Mutating a nanobody against a phage tail assembly protein

The target is a phage tail assembly protein from Acidaminococcus: MAKKELDTVQNSAAEVEENVVVLHKPLADGTDKLVLDFERINGRTLISCEKQARKLDPAITVLALSQVYQALVAGAATNLKYDEVLNLSGKDFTALCLKAQGFLLQ

The starting binder is a 118-residue nanobody: EVQLVESGGGLVQAGGSLRLSCAASGSISDSYWMRWYRQAPGKQRELVASIDFKGYTNYVDSVKGRFTISRDNAENTLYLQMNSLKPEDTAVYYCWDRGPFGDYYDYWGQGTQVTVSS

A model of the two together, with the target as the first chain:
Amino acid sequence: MAKKELDTVQNSAAEVEENVVVLHKPLADGTDKLVLDFERINGRTLISCEKQARKLDPAITVLALSQVYQALVAGAATNLKYDEVLNLSGKDFTALCLKAQGFLLQ
Amino acid sequence: EVQLVESGGGLVQAGGSLRLSCAASGSISDSYWMRWYRQAPGKQRELVASIDFKGYTNYVDSVKGRFTISRDNAENTLYLQMNSLKPEDTAVYYCWDRGPFGDYYDYWGQGTQVTVSS
């Protein structure tokens, strides 16, 4: 009991680490976590993501709160195409978008 | 743009080992993932192993414990060490890289044949 509960708490703390999403549904190769590499995202990438986001959803009013934009930025940070981000489980997609939102609003 | 060239394939008896190399023309330190895929005759190309920019590795179940993916940023080369080879590992093995951050283009090598005889 105590050892299992401690391991569970330690795993939960590791899952809260900045810029990491632990996938509920692993990728085909068994990858079970994605590290978002925001250090390599520059202004060119953000503008490119914005152009694509507005093409996909012309009604965007607040860019940083757009899930489309968040998904594109998360994709750039994990080297995933937009379609690949959309194909993640709902929980994994939402977690990835929240990480991108945190980066964009800081 | 990235060019990828695989080498190290060949004919080996079951239980043997091979080490595949993938030489890249661009800096692999900028790649989020590098991966090995394989395609057996009459089958679709399948993912074998992946290594990310932090060095974390993942493998499909059929090769776990037998294959090891690694990368050497200084030599600009991706490796696949294949031990305890089985006839079902017979395939053309392809190196894959999505290129520099923000590129999104998939780069493939030409492939190298691995044949495991019983």
């Amino acid at each position: 009991m105590a050892k299992k509960e401690l391991d569970t708490v330690q795993n939960s703390a590791a899952e809260v680490e900045e810029n990491v999403v632990v996938l509920h549904k692993p990728l085909a190769d068994g990858t079970d976590k994605l590290v978002l590499d925001f250090e390599r995202i520059n202004g060119r990438t953000l503008i490119s993501c914005e152009k694509q986001a507005r093409k996909l959803d012309p009604a965007i009013t607040v860019l940083a709160l757009s899930q489309v934009y968040q998904a594109l930025v998360a994709g750039a940070a994990t080297n995933l195409k937009y379609d690949e981000v959309l194909n993640l489980s709902g929980k994994d997609f939402t977690a990835l978008c929240l990480k991108a939102q945190g980066f964009l609003l800081q | 743009e990235v060019q990828l060239v695989e080498s190290g394939g060949g004919l080996v008896q079951a239980g043997g080992s091979l080490r595949l190399s993938c030489a890249a023309s661009g800096s692999i330190s900028d790649s989020y993932w590098m991966r090995w895929y394989r395609q057996a005759p009459g089958k679709q190309r399948e993912l074998v192993a992946s290594i990310d920019f932090k060095g974390y590795t993942n493998y499909v179940d059929s090769v776990k414990g037998r294959f090891t993916i690694s990368r050497d940023n200084a030599e600009n080369t991706l490796y696949l060490q294949m031990n305890s080879l089985k006839p079902e590992d017979t395939a053309v093995y392809y190196c894959w890289d999505r290129g520099p951050f923000g590129d999104y283009y998939d780069y493939w090598g030409q492939g190298t044949q691995v044949t495991v005889s019983s």

Residues are numbered sequentially along each chain, not by an antibody scheme. All structures here, and all verdicts on whether binding rises, falls or holds, are computed rather than measured.

On one side of the site, the target's loop from Asp29 to Asp32 leads into a strand from Lys33 to Val35. On the other, a helix ending at Thr78 leads into a loop from Asn79 to Lys81, with Glu84 just beyond. The nanobody's CDR2 loop meets the first side, CDR3 meets the second and reaches Arg40, and CDR1 spans both. Each round mutates the parent, meaning the best design so far.

Round 1 tries N58E in CDR2, which is predicted to destabilize the complex. The parent's Asn58 rests against target Gly30 and Thr31 and hydrogen-bonds to the latter. The variant has no reliable pose, but a plausible problem is the negative charge placed beside a target loop that already carries Asp29 and Asp32. The parent stays.

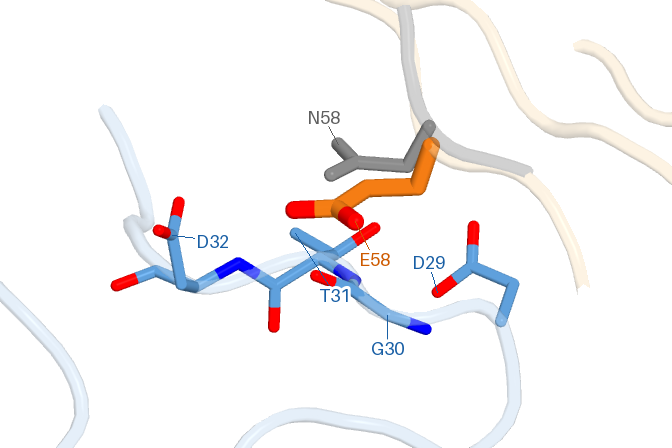
N58E laid onto the parent's pose near target Asp29 to Asp32, with the old side chain gray, the new one orange and target residues blue. Dashes in these pictures mark polar contacts in a single prediction; the text counts only contacts that most of the models share.

Round 2 combines D30L and Y32R in CDR1, and predicted binding is much weaker. Binder Asp30 only grazes target Arg40, whereas Tyr32 hydrogen-bonds to the backbone of target Val35 and lies against Ala77, Thr78 and Asn79. Losing that ring seems the likelier cause, though the mutations come together and the variant cannot be placed with confidence. Both are dropped.

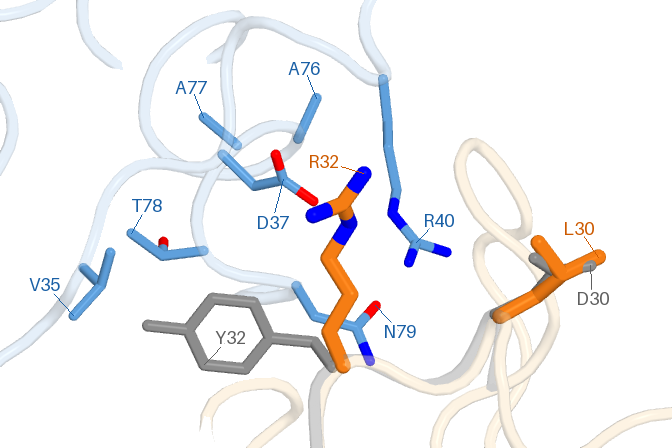
Y32R and D30L overlaid on the parent's pose, near target Val35, Arg40, Thr78 and Asn79.

In round 3, R35K in CDR1 is expected to enhance affinity greatly. Neither the arginine nor the lysine holds a steady contact with the target at this stage, so direct contacts do not explain the gain. Elsewhere, binder Tyr56 acquires a hydrogen bond to target Asp32. Perhaps the smaller lysine lets neighboring side chains settle differently while keeping the positive charge. This variant becomes the parent.

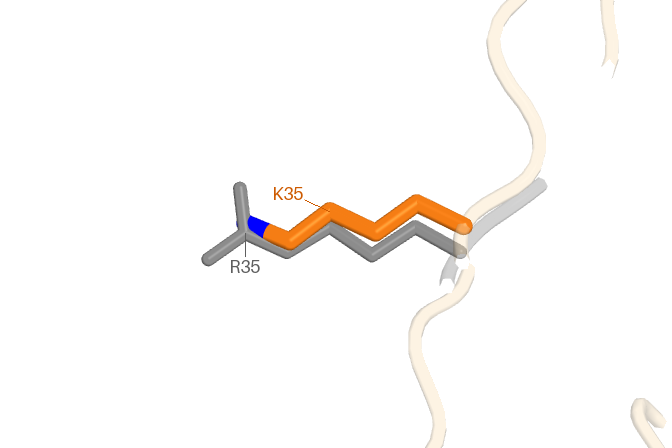
R35K, with no target residue close enough to be drawn.

Round 4 makes W33T in CDR1 and leaves predicted binding about the same. The tryptophan lies against target Leu27, Thr31 and Leu34, while the threonine makes no lasting contact. A large ring can apparently sit in an interface without contributing much on balance. The parent keeps Trp33.

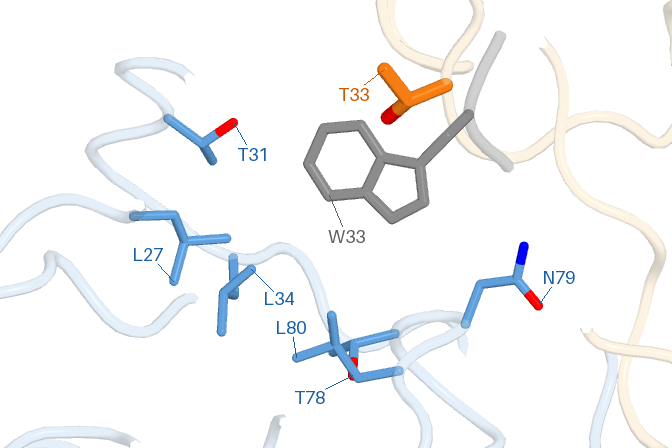
W33T beside target Leu27, Thr31 and Leu34.

Y56E, the CDR2 mutation of round 5, is computed to be highly unfavorable. The parent's Tyr56 hydrogen-bonds to target Asp32 and leans on Lys33, and no dependable pose emerges with glutamate. A carboxylate would offer neither the ring surface nor the hydroxyl donor, and it may repel that aspartate. Tyr56 remains.

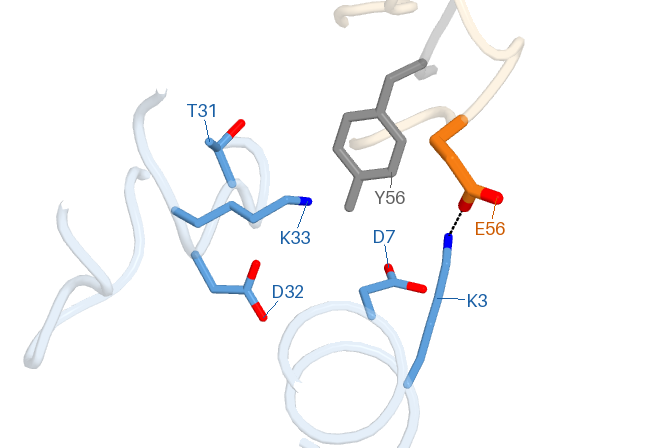
Y56E with target Thr31, Asp32 and Lys33.

Round 6 tests W33Y, which is expected to reduce affinity. The tyrosine trades tryptophan's packing against target Leu27, Thr31 and Leu34 for a hydrogen bond to the backbone of target Lys33. Lost packing alone is a poor explanation, since threonine gives it up too at no clear cost. Accommodating the tyrosine's hydroxyl may carry its own penalty. The mutation is discarded.

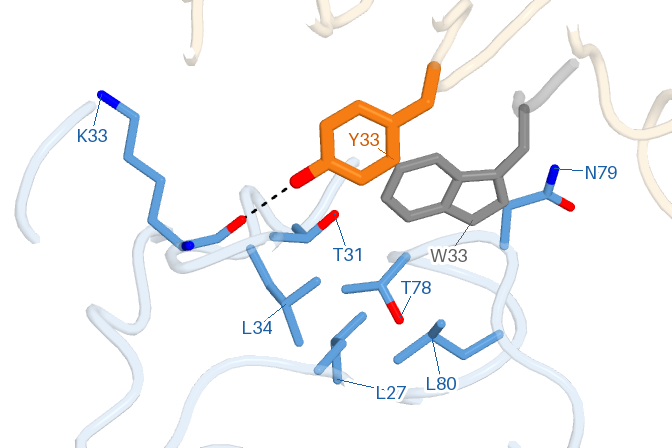
W33Y among target Leu27, Thr31, Lys33 and Leu34.

With Y104T in CDR3, round 7 gives weaker predicted binding. Binder Tyr104 hydrogen-bonds to the backbone of target Gly75 and Ala76 and covers Asn79, Leu80 and Lys81. Threonine reaches only Lys81, through packing and a backbone hydrogen bond, so it is probably too small for this surface. CDR2 shifts as well, gaining contacts with target Val35 and Gly30 but losing its bond to Asp32. The parent is unchanged.

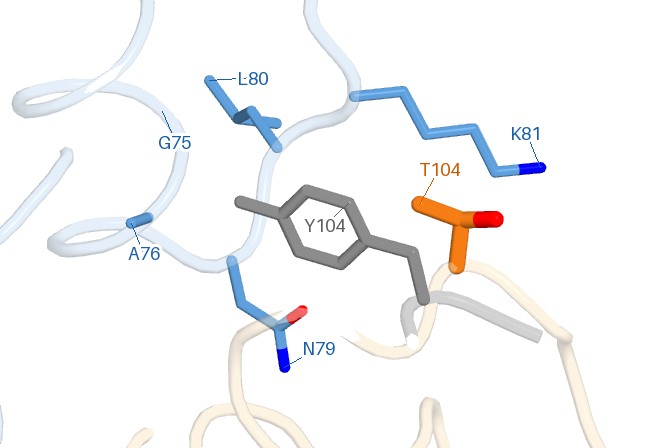
Y104T next to target Gly75, Ala76 and Asn79 to Lys81.

Round 8 pairs S50G in CDR2 with R98I in CDR3 and is predicted to destabilize the complex severely. Binder Ser50 only brushes target Asp29 and Thr31. Binder Arg98, despite lying against the like-charged target Lys81, forms a salt bridge with Glu84 and a hydrogen bond to the Asn79 backbone. Isoleucine's side chain can do neither, making it the main suspect, although the pair yields no trustworthy pose to inspect. Neither is kept.

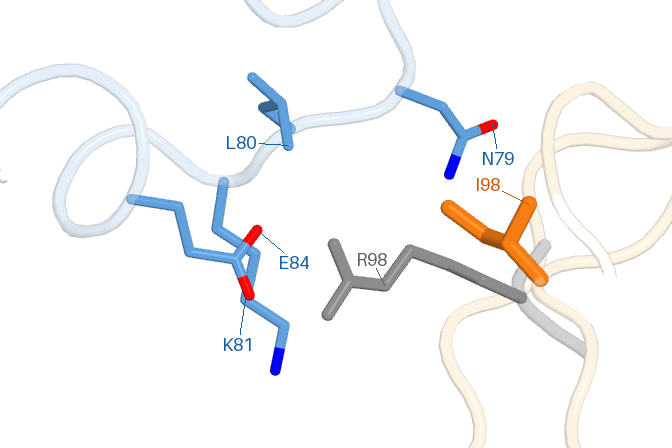
R98I placed on the parent's pose, with target Asn79, Lys81 and Glu84.

Round 9 brings N58H and R98Y, together expected to hurt a great deal. The pair replaces both the asparagine that bonds to target Thr31 and the arginine that pairs with target Glu84, and the binder's placement becomes uncertain. Tyrosine can donate a hydrogen bond but has no positive charge, which may be what matters, though histidine could share the blame. The parent stands.

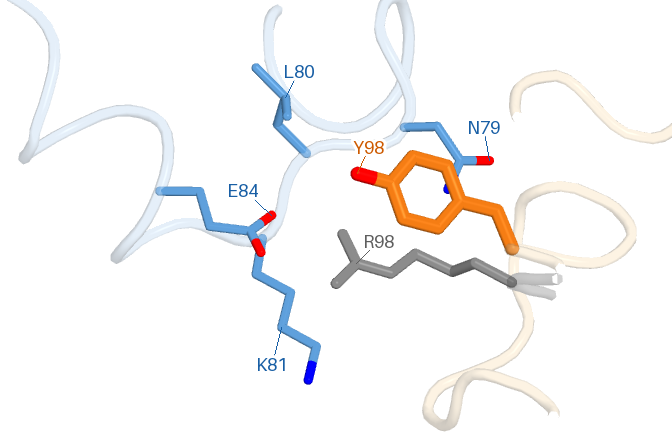
R98Y superimposed on the parent's pose near target Asn79, Lys81 and Glu84.

In round 10, Y32S makes predicted binding far weaker. Serine touches target Asn79 and even hydrogen-bonds to it, but gives up tyrosine's bond to the Val35 backbone and its packing against Thr78. This single mutation suggests that the binder needs tyrosine's reach, which links the target's strand to the end of its helix. Tyr32 is retained.

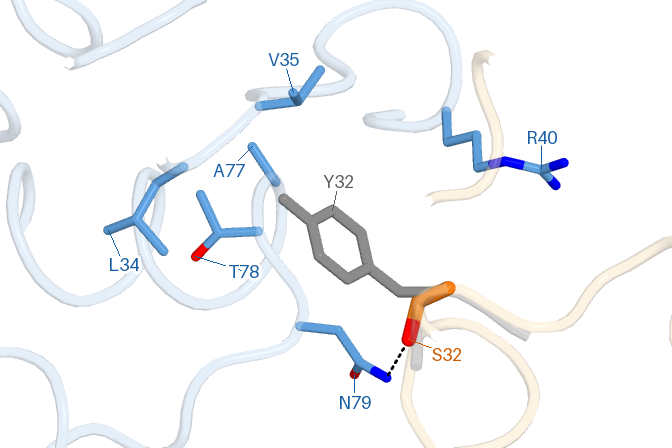
Y32S with target Val35, Thr78 and Asn79.

Round 11 tries Y104W, computed to be roughly neutral. Tryptophan still covers target Asn79, Leu80 and Lys81, but lacks tyrosine's hydrogen bonds to Gly75 and Ala76. Binder Trp33 gains contact with target Asn79, while binder Tyr56 loses its bond to Asp32. Set beside the threonine result, this suggests that coverage matters more than the hydroxyl at position 104. The parent is not replaced.

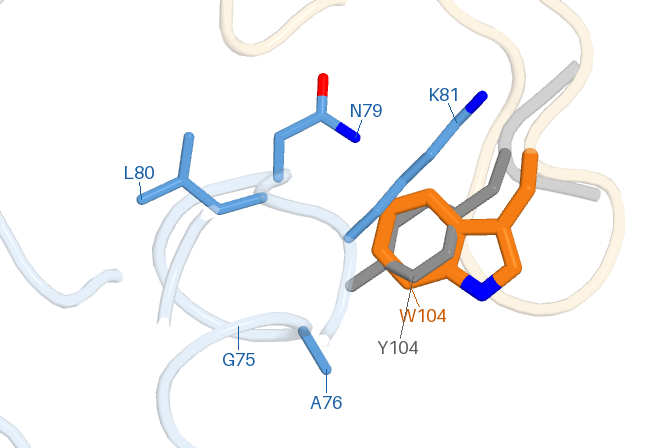
Y104W beside target Gly75, Ala76 and Asn79 to Lys81.

D30G and S50A arrive together in round 12 and are expected to reduce affinity. Gly30 makes a backbone hydrogen bond to target Arg40, which the aspartate hardly reaches. Ala50 loses serine's faint contact with target Asp29 and Thr31, and binder Tyr56 lets go of Asp32. Those losses, or extra loop flexibility from glycine, may outweigh the new bond. Both mutations are set aside.

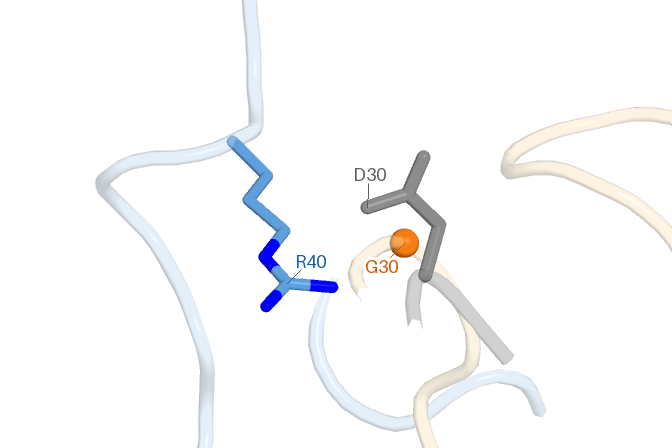
D30G and target Arg40.

Round 13 combines Y32F with G99F in CDR3, a pair computed to be strongly unfavorable. Phe32 sits against target Asp37, Ala77, Thr78 and Asn79, but has no hydroxyl for the Val35 backbone. Phe99, like the glycine before it, merely skims target Asn79. The missing hydrogen bond, new bulk in CDR3, or both could be responsible. Neither mutation goes forward.

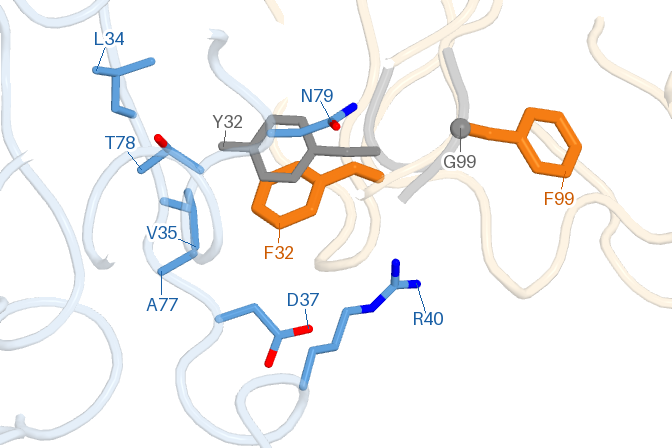
Y32F and G99F with target Val35, Asp37 and Ala77 to Asn79.

Round 14, with Y32N and N58R, is predicted to destabilize the complex greatly, and no convincing pose is found. Asparagine is probably too short to reproduce Tyr32's link to target Val35, while arginine puts a much longer side chain where Asn58 meets target Thr31. Their effects cannot be separated, and the parent carries on.

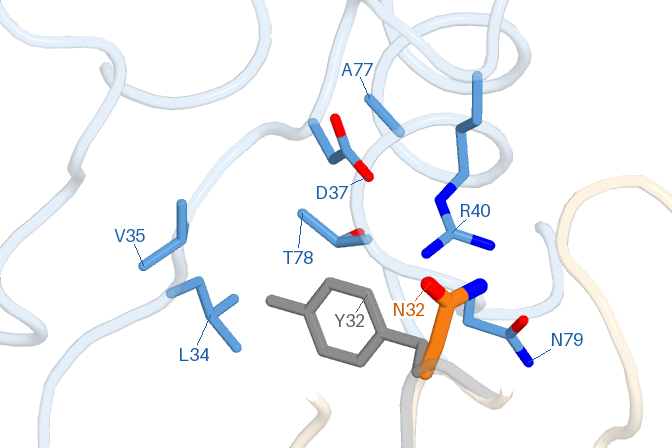
Y32N set onto the parent's pose near target Val35, Thr78 and Asn79.

Round 15 introduces G99D and D103E in CDR3, which are predicted to stabilize the complex. Position 99 goes from a glancing contact with target Asn79 to a backbone hydrogen bond, while position 103 has no steady contact before or after. Binder Trp33 also gains contact with Asn79, and binder Phe101 leaves target Thr45 and Ala76. This looks like a rearrangement of the loop, for which neither mutation can take sole credit. Both enter the parent.

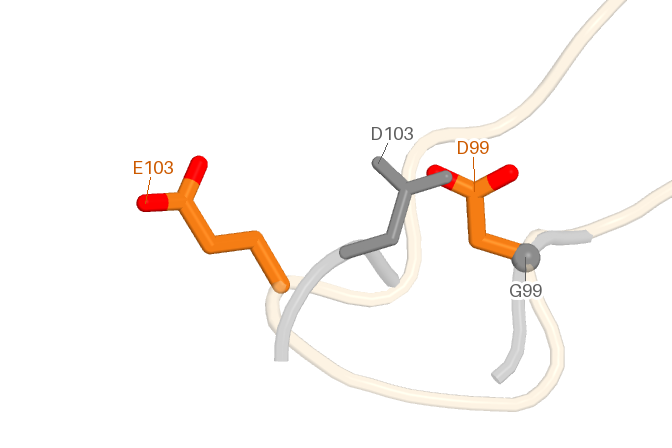
G99D and D103E, with no target residue near enough to show.

In round 16, N58I is expected to help. Isoleucine stays against target Thr31 but gives up asparagine's hydrogen bond there and its contact with Gly30. Binder Trp33 exchanges contacts with target Thr31 and Thr78 for packing against Leu80, and binder Ser50 loses a hydrogen bond to Asp29. A compact nonpolar side chain may suit threonine's methyl group while avoiding the charge that glutamate brings to this acidic loop. The variant is the new parent.

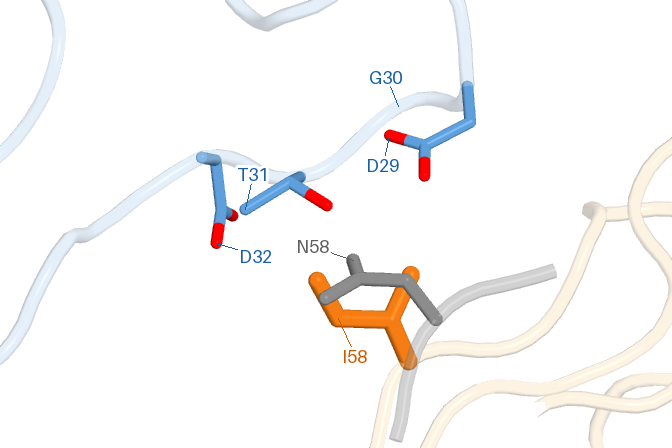
N58I beside the target loop from Asp29 to Asp32.

Round 17 tests R98H, and predicted binding is much weaker, with no reliable pose. Histidine is shorter than arginine and mostly uncharged, so it is unlikely to keep both the salt bridge to target Glu84 and the bond to the Asn79 backbone. Because this mutation comes alone, it supports the suspicion about Arg98 from rounds 8 and 9. The arginine stays.

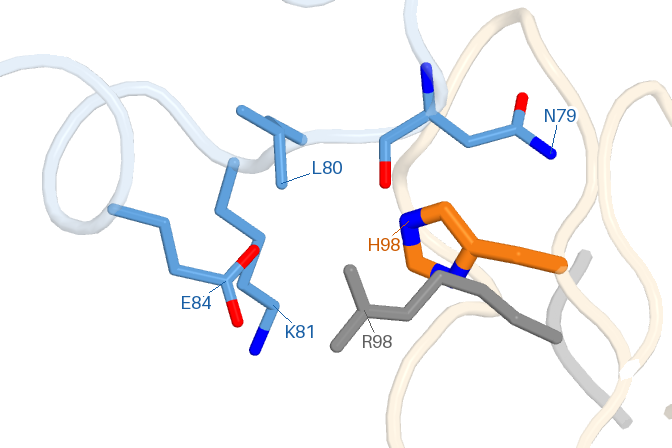
R98H with target Asn79, Lys81 and Glu84.

Round 18 makes D99G and E103S, together computed to be unfavorable. The restored glycine keeps the backbone hydrogen bond to target Asn79, so that bond does not require aspartate. Serine loses glutamate's light contact with target Lys81, while binder Phe101 returns to Thr45 and Ala76 and binder Tyr104 to Asn79. The acidic pair may act through loop shape or general attraction to the lysine, and the parent keeps it.

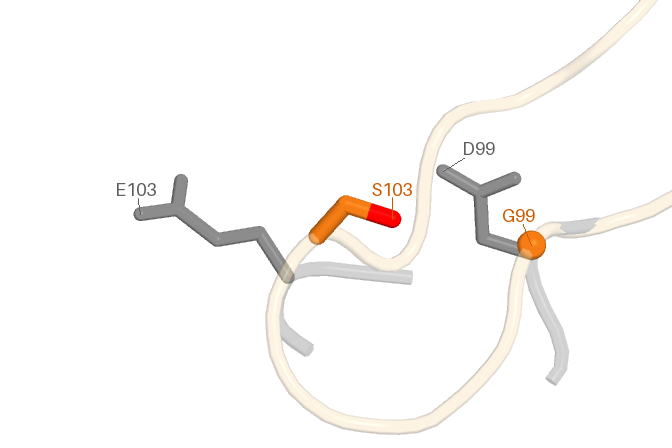
D99G and E103S, with no target residue within drawing range.

Round 19 tries Y104L, with little change in expected affinity. In this parent, Tyr104 simply rests on target Leu80 and Lys81. Leucine covers both and adds Asn79, while binder Phe101 gains contact with target Arg40. An aromatic ring thus seems optional if the side chain offers enough nonpolar surface. Tyr104 is left in place.

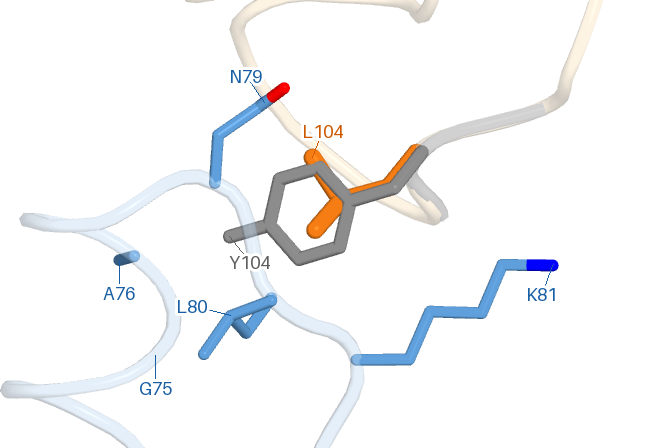
Y104L near target Asn79, Leu80 and Lys81.

The best design overall comes from round 16 and carries R35K, N58I, G99D and D103E: EVQLVESGGGLVQAGGSLRLSCAASGSISDSYWMKWYRQAPGKQRELVASIDFKGYTIYVDSVKGRFTISRDNAENTLYLQMNSLKPEDTAVYYCWDRDPFGEYYDYWGQGTQVTVSS

Its predicted binding is much stronger than that of the starting nanobody, and its interface is modelled with confidence. In this complex, binder Lys35 forms a salt bridge with target Asp29, a contact not seen when the lysine first appears.

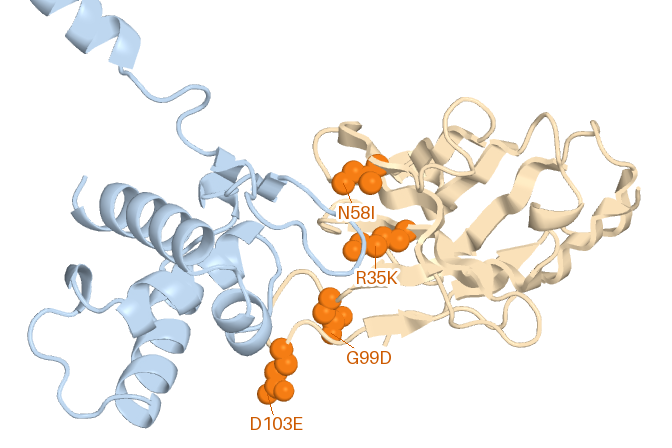
The whole final complex, with the target pale blue, the binder pale orange and side chains that differ from the start as orange spheres.

For this target, the predictions favor a binder anchored by Tyr32, Tyr56 and Arg98. Position 32 appears to need a long aromatic side chain that can hydrogen-bond to the target's Val35 backbone while resting on Thr78 and Asn79. Position 56 suits a ring against target Lys33 with a donor for Asp32. Position 98 calls for a long, positive side chain that reaches target Glu84 and the Asn79 backbone.

Around those anchors, the predictions prefer lysine to arginine at binder position 35, isoleucine at 58, and Asp99 with Glu103 as a pair. Position 104 accepts tyrosine, tryptophan or leucine, and position 33 accepts tryptophan or threonine. They argue against replacing the anchors, placing glutamate at 56 or 58 opposite the target's acidic loop, using tyrosine at 33, or shrinking 104 to threonine.